Client: This site on cytochrome c, a haem protein that carries electrons, poses an awkward chemical problem. It is mostly methionine, proline, valine and glycine, with no charged side chain to aim at, so a binder must fit a greasy, uneven surface and find its polar partners largely in exposed backbone. The target is cytochrome c from Thiomicrorhabdus, and the binder is a nanobody, each numbered sequentially along the chain shown.

Target sequence: MTKEVVEDAQAAVEASTETASAGVNGQQAYSTCIGCHGANGEGGVGPQLNNQAPADIVAKLEKYKAGEQMGPMTGMMAPMAQGLSSEQMEAIAAFIGAK

Starting nanobody: QVQLQESGGGLVAAGGSLRLSCAASGNIDGIDAVGWYRQAPGKERELVASILSSGRIDYADSVKGRFTISRDNAKNTVYLAMASLKPEDTAVYYCAALSFRRDYRTGLMYLSYPYWGQGTQVTVSS

In silico complex, binder last:
């Protein structure tokens, strides 16, 4: 395989990976969170999110995913966070967090 | 449909104890978690203790060591034993029953229904 063909194949793979990551829709990824946190992040069963900085939301999601004890929601949020990629966490947080 | 009835609230002096009860009736087989929430005047409702159907228990830091959640499956009742009560614990206490579902196409979990009780007042005098 020529160098040019190998570079094209690797660029296509990386573009596919980046496209999947960059294509994460925060509103769509948030859809399973609505029942607990509300359609606008106003809270309910879970805490309000639209008053938290996006970076704080991501940090909390990462801690839940890692199995860290985070208080009374830990048993419910840990399985939810374990289903999320870091890219999904960032997209969700940017969508629902404080502006 | 699930019906929840809280009881056991009242007025108590600081340092005292109360035990709240959350009795469940109806189609209770689908309940995956029960939580005790409280809401003080002018504040957001906050979860203070949870018990999952697996038996896992978690507490808010503000009540850990003072409050104990437990379940009696024969009576379909979840309890919140509150000790060393402080004026800051004054609130309406609610139980909530939570059911989760999985979307088999995506594998993602989501809340199907929350069921709420009507609340019981706890007042801790200084």
């Amino acid at each position: 395989m020529t160098k040019e063909v190998v570079e094209d194949a690797q660029a296509a793979v990386e573009a596919s990976t980046e496209t999947a990551s960059a294509g994460v829709n925060g509103q769509q990824a948030y859809s399973t969170c609505i029942g607990c946190h509300g359609a606008n992040g106003e809270g309910g069963v879970g805490p309000q999110l639209n008053n938290q900085a996006p970076a704080d939301i991501v940090a909390k999601l990462e801690k839940y995913k890692a199995g860290e004890q985070m208080g009374p929601m830990t048993g419910m949020m840990a399985p939810m966070a374990q289903g999320l990629s870091s890219e999904q966490m960032e997209a969700i947080a940017a969508f629902i967090g404080a502006k | 449909q699930v019906q929840l009835q809280e009881s056991g609230g009242g007025l108590v002096a600081a340092g005292g104890s109360l035990r709240l009860s959350c009795a469940a009736s109806g189609n209770i087989d689908g309940i995956d978690a029960v939580g005790w929430y409280r809401q003080a005047p002018g504040k957001e409702r906050e979860l203070v203790a949870s018990i999952l159907s697996s038996g896992r228990i978690d507490y808010a830091d503000s009540v850990k060591g003072r409050f104990t959640i437990s379940r009696d499956n024969a009576k379909n009742t979840v309890y919140l034993a509150m000790a060393s009560l402080k004026p800051e614990d004054t609130a309406v206490y609610y139980c909530a029953a939570l059911s989760f579902r999985r979307d088999y196409r995506t594998g993602l979990m989501y809340l199907s229904y929350p069921y709420w009780g009507q609340g019981t007042q706890v007042t801790v005098s200084s």

How does the starting design, our first baseline, meet that surface?

Consultant: Every structure and binding verdict here is computed from a modelled interface score; none is measured. In the model, the binder's CDR3 lays L98, F100, M109 and L111 over the target's V45, C36, M76 and M80, while L108 and Y110 reach T32. CDR2 covers the target loop from P72 to G75, where the side chains of S50 and D58 hydrogen-bond to backbone. From the framework, Y37 does the same at V45.

Client: Does a variant with L52Q in CDR2 and L98I, F100S and Y110S in CDR3 strengthen binding to the target? In the baseline, L52 touches the target's G75, L98 touches V45 and M76, F100 touches M76 and M80, and Y110 touches T32.

Consultant: No, binding is predicted to get much weaker, and the baseline stays. The model no longer places these side chains reliably, so there are no new contacts to read. Three of the four swaps put a polar group where a larger, greasier one sat, which probably suits this surface poorly, but the four can't be separated.

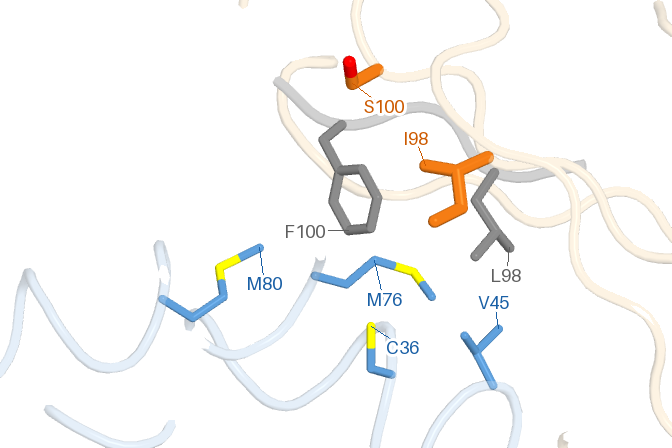
L98I and F100S laid onto the starting design's pose, with old side chains gray, new ones orange and the target's C36, V45, M76 and M80 blue. In every panel, a dashed line is a polar contact in that particular model; the text follows the consensus of the predictions, so the two can differ.

Client: Next is L111P alone, in CDR3. L111 nestles against the target's G35, C36 and V45. Does the swap make the binder stick better?

Consultant: No, it is predicted to make binding worse, so the baseline is unchanged. P111 still touches G35 and C36 but trades V45 for M80. Nearby, L98 loses M76 and L108 loses T32, while A33 gains M76 and M109 gains P79. Proline is rigid, so it probably reshapes the loop at its neighbours' expense.

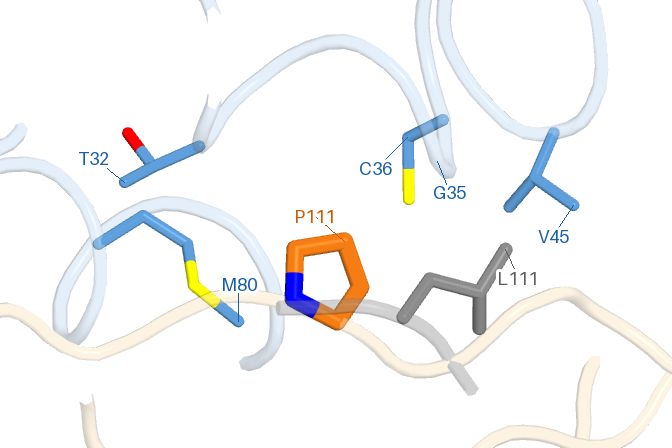
L111P in close-up, with the target's T32, G35, C36, V45 and M80.

Client: Does pairing L98F with M109P, both in CDR3, hurt binding? L98 covers the target's V45 and M76, and M109 sits on M80.

Consultant: Yes, the pair is predicted to hurt binding, and the baseline stands. F98 keeps both of its partners, and P109 touches M80 and G83. Elsewhere, Y37 loses its contact and hydrogen bond at V45, and L108 lets go of T32. New contacts from A33, F100 and D103 apparently don't compensate. The lost hydrogen bond is a plausible cost, though neither swap can be blamed alone.

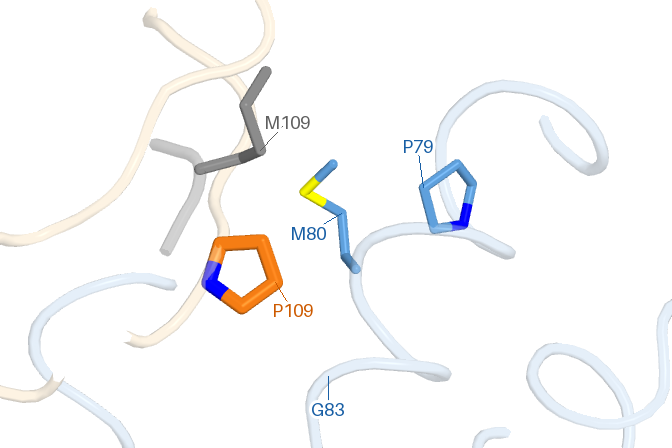
M109P in close-up, with the target's P79, M80 and G83.

Client: Does M109P strengthen binding when it comes with A33V in CDR1 instead? A33 only grazes the target's M76, and M109 sits on M80.

Consultant: No, binding is predicted to weaken a great deal, and the baseline holds. V33 does make fuller contact with M76, and P109 again touches M80 and G83. But L98 loses M76, L108 loses T32 and L111 loses G35. The likely cost lies in those neighbours' losses, even though L47, F100 and L111 each pick up a new contact.

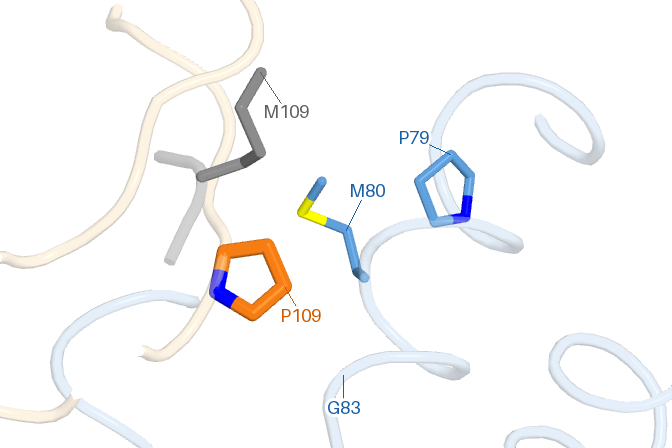
M109P in the variant that also carries A33V, with the target's P79, M80 and G83.

Client: The next variant combines D58Y and Y59W in CDR2 with F100Y and P114S in CDR3. D58 touches the target's P72 and hydrogen-bonds to G75's backbone, Y59 skims G71 and P72, F100 covers M76 and M80, and P114 touches V45. Does it make the binder stick better?

Consultant: No, it is predicted to make binding far worse, so the baseline remains. The model gives no dependable placement for the new side chains. Losing the acid that serves G75's backbone may contribute, but with four swaps at once that is only a suspicion.

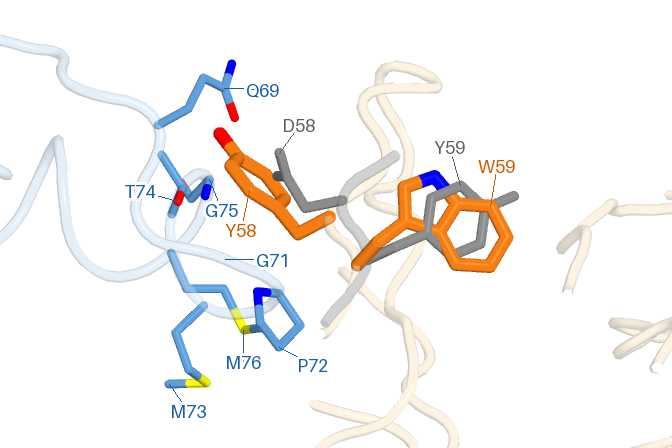
D58Y and Y59W laid onto the earlier design's pose, with the target's Q69, G71, P72, M73, T74, G75 and M76.

Client: Does P114V, at the end of CDR3, hurt the binder? P114 touches the target's V45.

Consultant: No, binding is predicted to stay essentially unchanged, and the baseline is kept. V114 holds V45, adds E4 and forms a backbone-to-backbone hydrogen bond there. The whole pose shifts: Q3 and L4 reach the target's M1, Y110 reaches Q10, and L98 gives up M76. Gains at one edge may simply offset that loss.

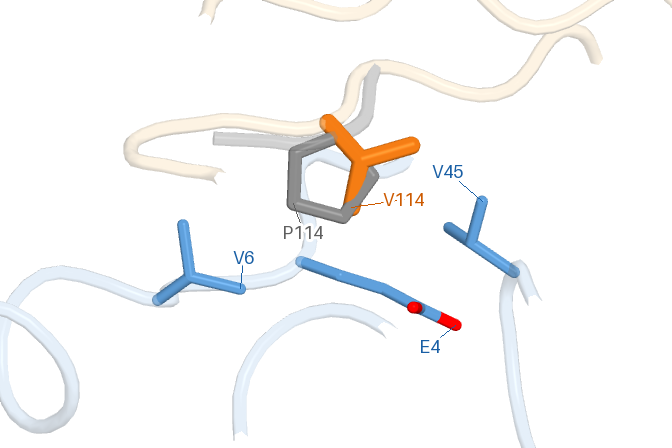
P114V, with the old binder laid onto the new pose and the target's E4, V6 and V45.

Client: Does a variant with A33L, D58A, Y59M and F100R strengthen binding? A33 grazes the target's M76, D58 touches P72 and hydrogen-bonds to G75's backbone, Y59 skims G71 and P72, and F100 covers M76 and M80.

Consultant: No, binding is predicted to become much weaker, and the baseline stays put. Again the new side chains have no trustworthy placement. Alanine can't replace the aspartate's hydrogen bond, and arginine brings charge to a methionine-rich patch. Either could matter, but the variant doesn't say which.

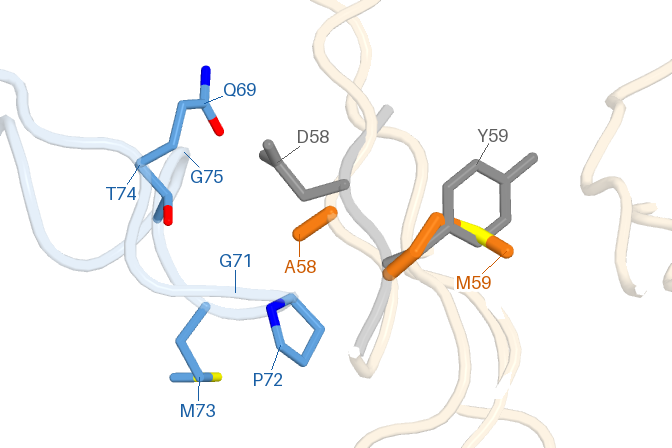
D58A and Y59M laid onto the earlier design's pose, with the target's Q69, G71, P72, M73, T74 and G75.

Client: D58Y by itself would be more telling. The aspartate touches the target's P72 and hydrogen-bonds to G75's backbone. Does the swap improve binding?

Consultant: No, it is predicted to make binding far worse, and the baseline is retained. Y58 actually touches more of the target: Q69, P72, T74 and G75. But the aspartate's hydrogen bond is gone, and neighbouring R56 loses G75. Here, the small acid's polar contact probably counts for more than an aromatic ring's extra surface.

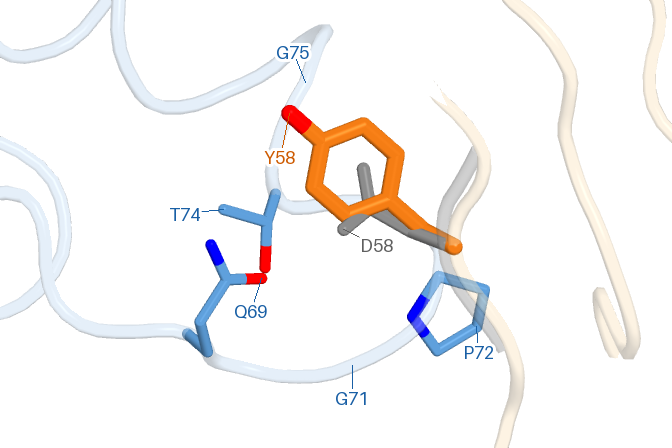
D58Y in close-up, with the target's Q69, G71, P72, T74 and G75.

Client: Does F100L hurt binding? The CDR3 phenylalanine spans the target's M76 and M80, and leucine is greasy too.

Consultant: Yes, it is predicted to hurt binding badly, so the baseline doesn't move. L100 keeps M76 but loses M80. Leucine is smaller and lacks the flat ring, so it probably can't cover both methionines.

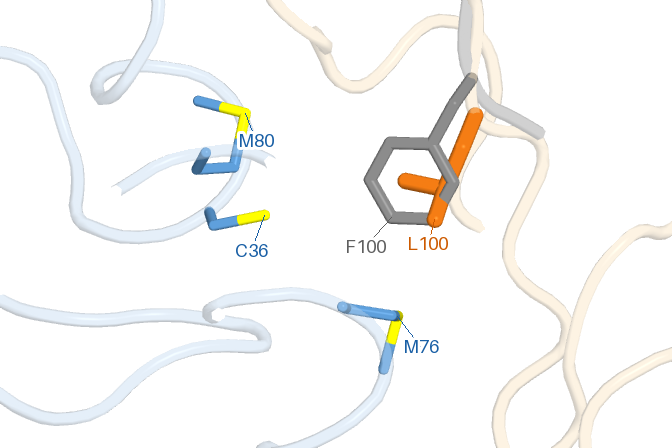
F100L in close-up, with the target's C36, M76 and M80.

Client: Does G30N in CDR1 together with L108R in CDR3 strengthen binding? G30 has no steady contact with the target, and L108 touches T32.

Consultant: Yes, this variant is predicted to bind more strongly, and both swaps enter the baseline. N30 still has no steady contact. R108 touches A29, T32 and L84, and hydrogen-bonds to A29's backbone and to T32. Arginine offers polar reach that leucine lacks, so the contacts point to R108, though the pair was not tested apart.

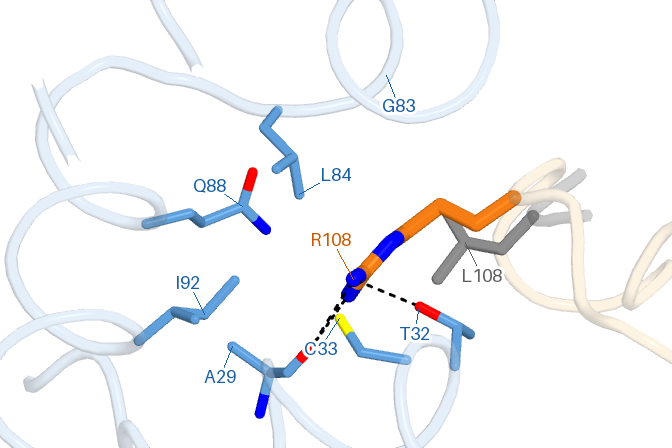
L108R in close-up, with the target's A29, T32, C33, G83, L84, Q88 and I92.

Client: Now R56E with D58E, both in CDR2. In the new baseline, R56 touches the target's T74 and G75, while D58 touches P72 and hydrogen-bonds to Q69 and to G75's backbone. Does the pair make the binder stick better?

Consultant: No, it is predicted to make binding much worse, and the baseline with N30 and R108 stays. E58 touches P72 and T74 and hydrogen-bonds to the backbone of T74 and G75, but E56 merely skims G75. An opposite-charge pair has become two negative charges, which probably sit uneasily together. The separate effects remain unknown.

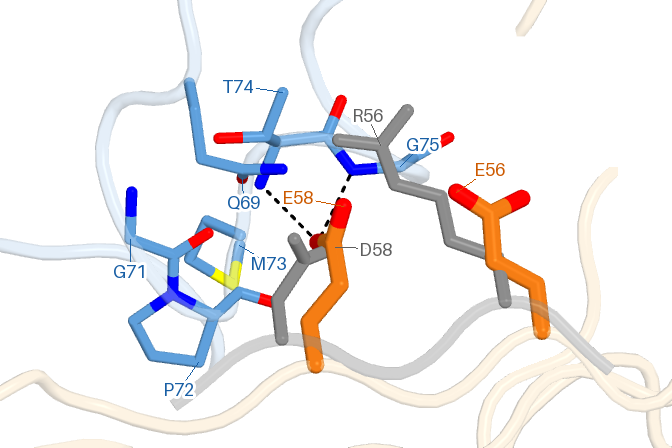
R56E and D58E in close-up, with the target's Q69, G71, P72, M73, T74 and G75.

Client: Does L52M in CDR2 with R108L in CDR3 hurt the binder? L52 touches the target's G75. R108 touches A29, T32 and L84, with hydrogen bonds to T32 and A29's backbone.

Consultant: Yes, the pair is predicted to hurt binding, so R108 stays in the baseline. M52 adds M76 to G75, and L108 touches T32, G83 and L84. What disappears is the arginine's hydrogen bonding, which leucine cannot supply. That is the likelier cost, though L52M may share the blame.

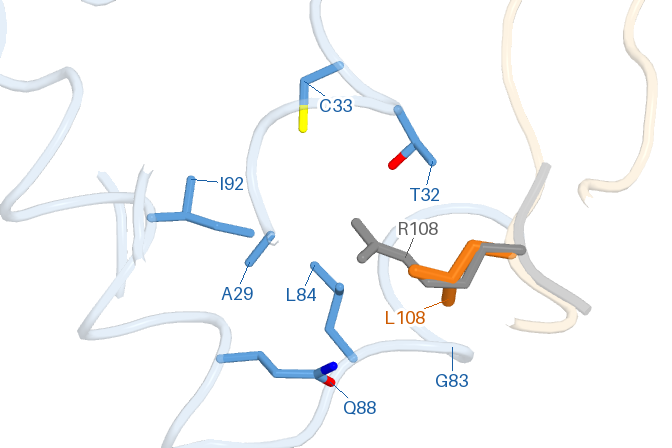
R108L in close-up, with the target's A29, T32, C33, G83, L84, Q88 and I92.

Client: Does M109P strengthen binding when it is the only swap? M109 rests on the target's M80.

Consultant: No, binding is predicted to weaken greatly, and the baseline is untouched. P109 touches M80 and G83, while F100 gains P79 and L111 gains M76 and M80. Against that, L98 loses both V45 and M76, and L111 loses G35. The stiff proline probably disturbs how the rest of CDR3 settles.

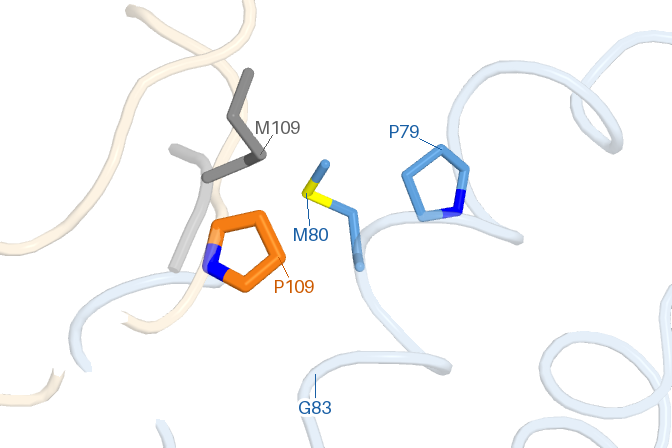
M109P as a single swap, with the target's P79, M80 and G83.

Client: And A33V alone, in CDR1? A33 already touches the target's M76 in this baseline. Does valine make the binder stick better?

Consultant: No, it is predicted to make binding far worse, and the baseline carries on. V33 keeps M76, but L98 loses it, and L111 loses G35 and V45. F100 gains P79 and L111 gains M76. Valine is bulkier than alanine, so it may crowd the CDR3 side chains beside it.

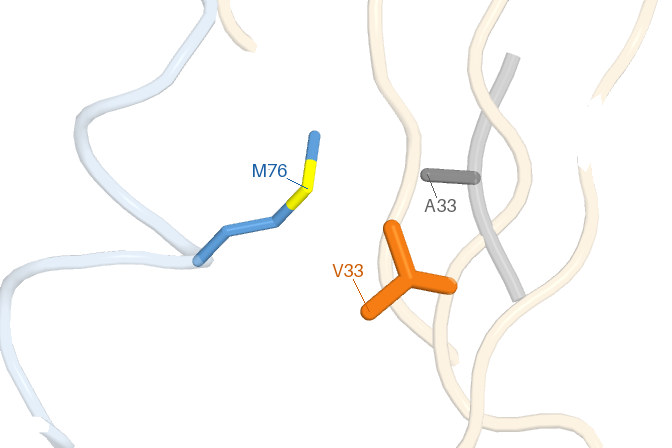
A33V in close-up, with the target's M76.

Client: Does P114A hurt binding? P114 touches the target's V45.

Consultant: No, it is predicted to help, and A114 joins the baseline. The alanine only skims K3 and V45, so the contacts don't explain the gain.

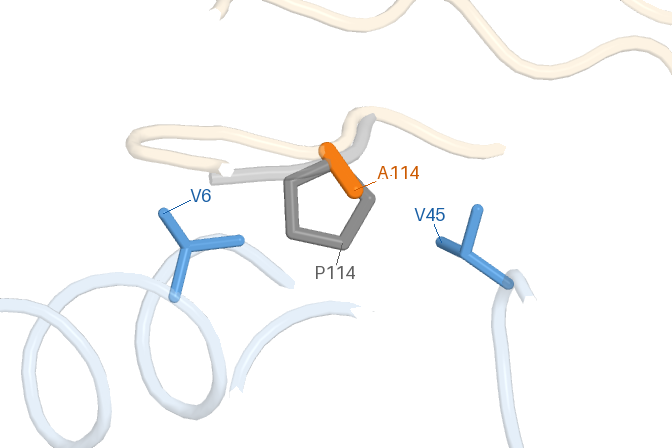
P114A, with the old binder laid onto the new pose and the target's V6 and V45.

Client: Does a variant with Y59G in CDR2 and R105H, Y110I and A114R in CDR3 strengthen binding? Y59 skims the target's G71 and P72, R105 touches and hydrogen-bonds to T17, Y110 touches Q10, V13 and T32 with a hydrogen bond to Q10, and A114 skims K3 and V45.

Consultant: No, binding is predicted to weaken, and the baseline keeps A114. G59 still skims G71 and P72, H105 has no steady contact, I110 keeps only T32, and R114 touches V45. A33 gains M76, but L111 loses V45. Isoleucine can't make the tyrosine's hydrogen bond, which may be part of the cost, but four swaps share it.

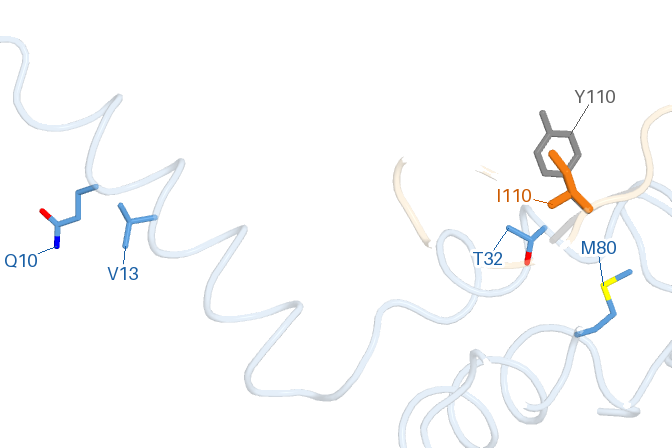
Y110I in close-up, with the target's Q10, V13, T32 and M80.

Client: Here is another foursome: A33V in CDR1 with L98F, R105Y and M109P in CDR3. A33 grazes the target's M76, L98 touches V45 and M76, R105 touches and hydrogen-bonds to T17, and M109 sits on M80. Does it improve binding?

Consultant: Yes, it is predicted to improve binding, and all four swaps join the baseline. V33 makes fuller contact with M76, F98 keeps V45 and M76, P109 touches P79 and M80, and F100 adds C36. Y105 has no steady contact. A33V and M109P each look harmful alone, so the benefit seems to depend on the company they keep. The larger F98 may help hold the patch together, but no variant isolates that.

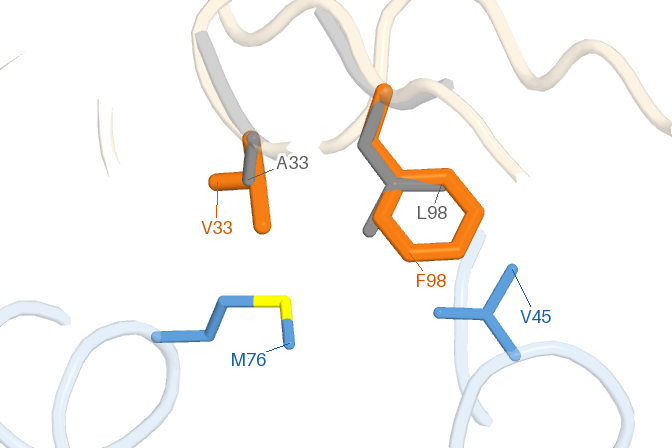
A33V and L98F in close-up, with the target's V45 and M76.

Client: Does S50F in CDR2 with T106Y in CDR3 hurt this new baseline? S50 hydrogen-bonds to the backbone of the target's P72, and T106 skims T32.

Consultant: Yes, the pair is predicted to hurt binding severely, so the baseline stands. Neither new side chain has a reliable placement. Phenylalanine is bulky and can't make the serine's hydrogen bond, a plausible cause, though T106Y may contribute.

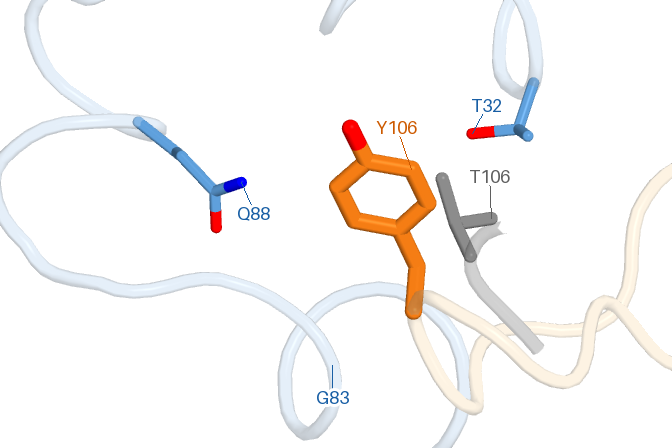
T106Y laid onto the earlier design's pose, with the target's T32, G83 and Q88.

Client: Which design does that leave as the overall best?

Consultant: The one carrying G30N, A33V, L98F, R105Y, L108R, M109P and P114A. It is predicted to bind far better than the starting design.

Final nanobody: QVQLQESGGGLVAAGGSLRLSCAASGNIDNIDVVGWYRQAPGKERELVASILSSGRIDYADSVKGRFTISRDNAKNTVYLAMASLKPEDTAVYYCAAFSFRRDYYTGRPYLSYAYWGQGTQVTVSS

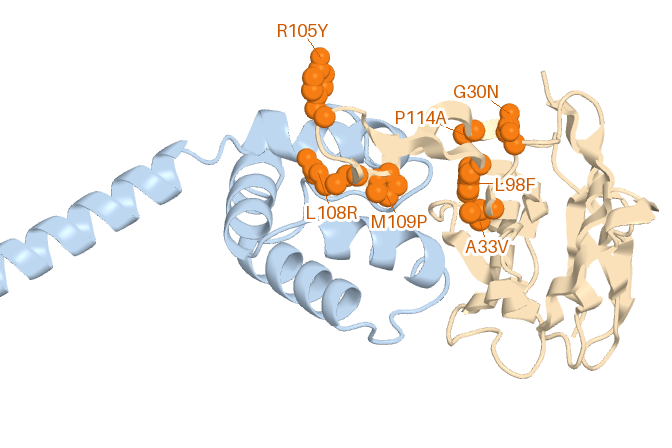
The whole final complex, with the target pale blue, the binder pale orange and the side chains that differ from the start shown as orange spheres.

Client: So what does this target want from a binder?

Consultant: The predictions favor a broad, greasy CDR3 with a few well-placed polar side chains. Position 100 wants phenylalanine over M76 and M80; leucine alone is much worse, and the variants with serine, tyrosine or arginine there also fail. Position 111 favors leucine against G35, C36 and V45, not proline. Position 98 needs a greasy side chain for V45 and M76, and phenylalanine works in the best design, though not in every combination.

On the loop from P72 to G75, position 58 favors a short acid that hydrogen-bonds to backbone. Tyrosine there is costly even with more contacts, while alanine and glutamate appear only in losing combinations. Keeping a small serine at 50 and arginine at 56 looks prudent, but neither was tested alone. Near T32, position 108 seems to want a long side chain able to hydrogen-bond, such as arginine, again judged only from paired swaps.

Some positions depend on context. Valine at 33 and proline at 109 are predicted to hurt alone, yet both belong to the best design, so they are best considered with their neighbours. At 114, small alanine is favored for reasons the contacts don't show. Above all, avoid trading a hydrogen bond to the target's backbone for extra surface, or putting polar or charged groups over the methionines.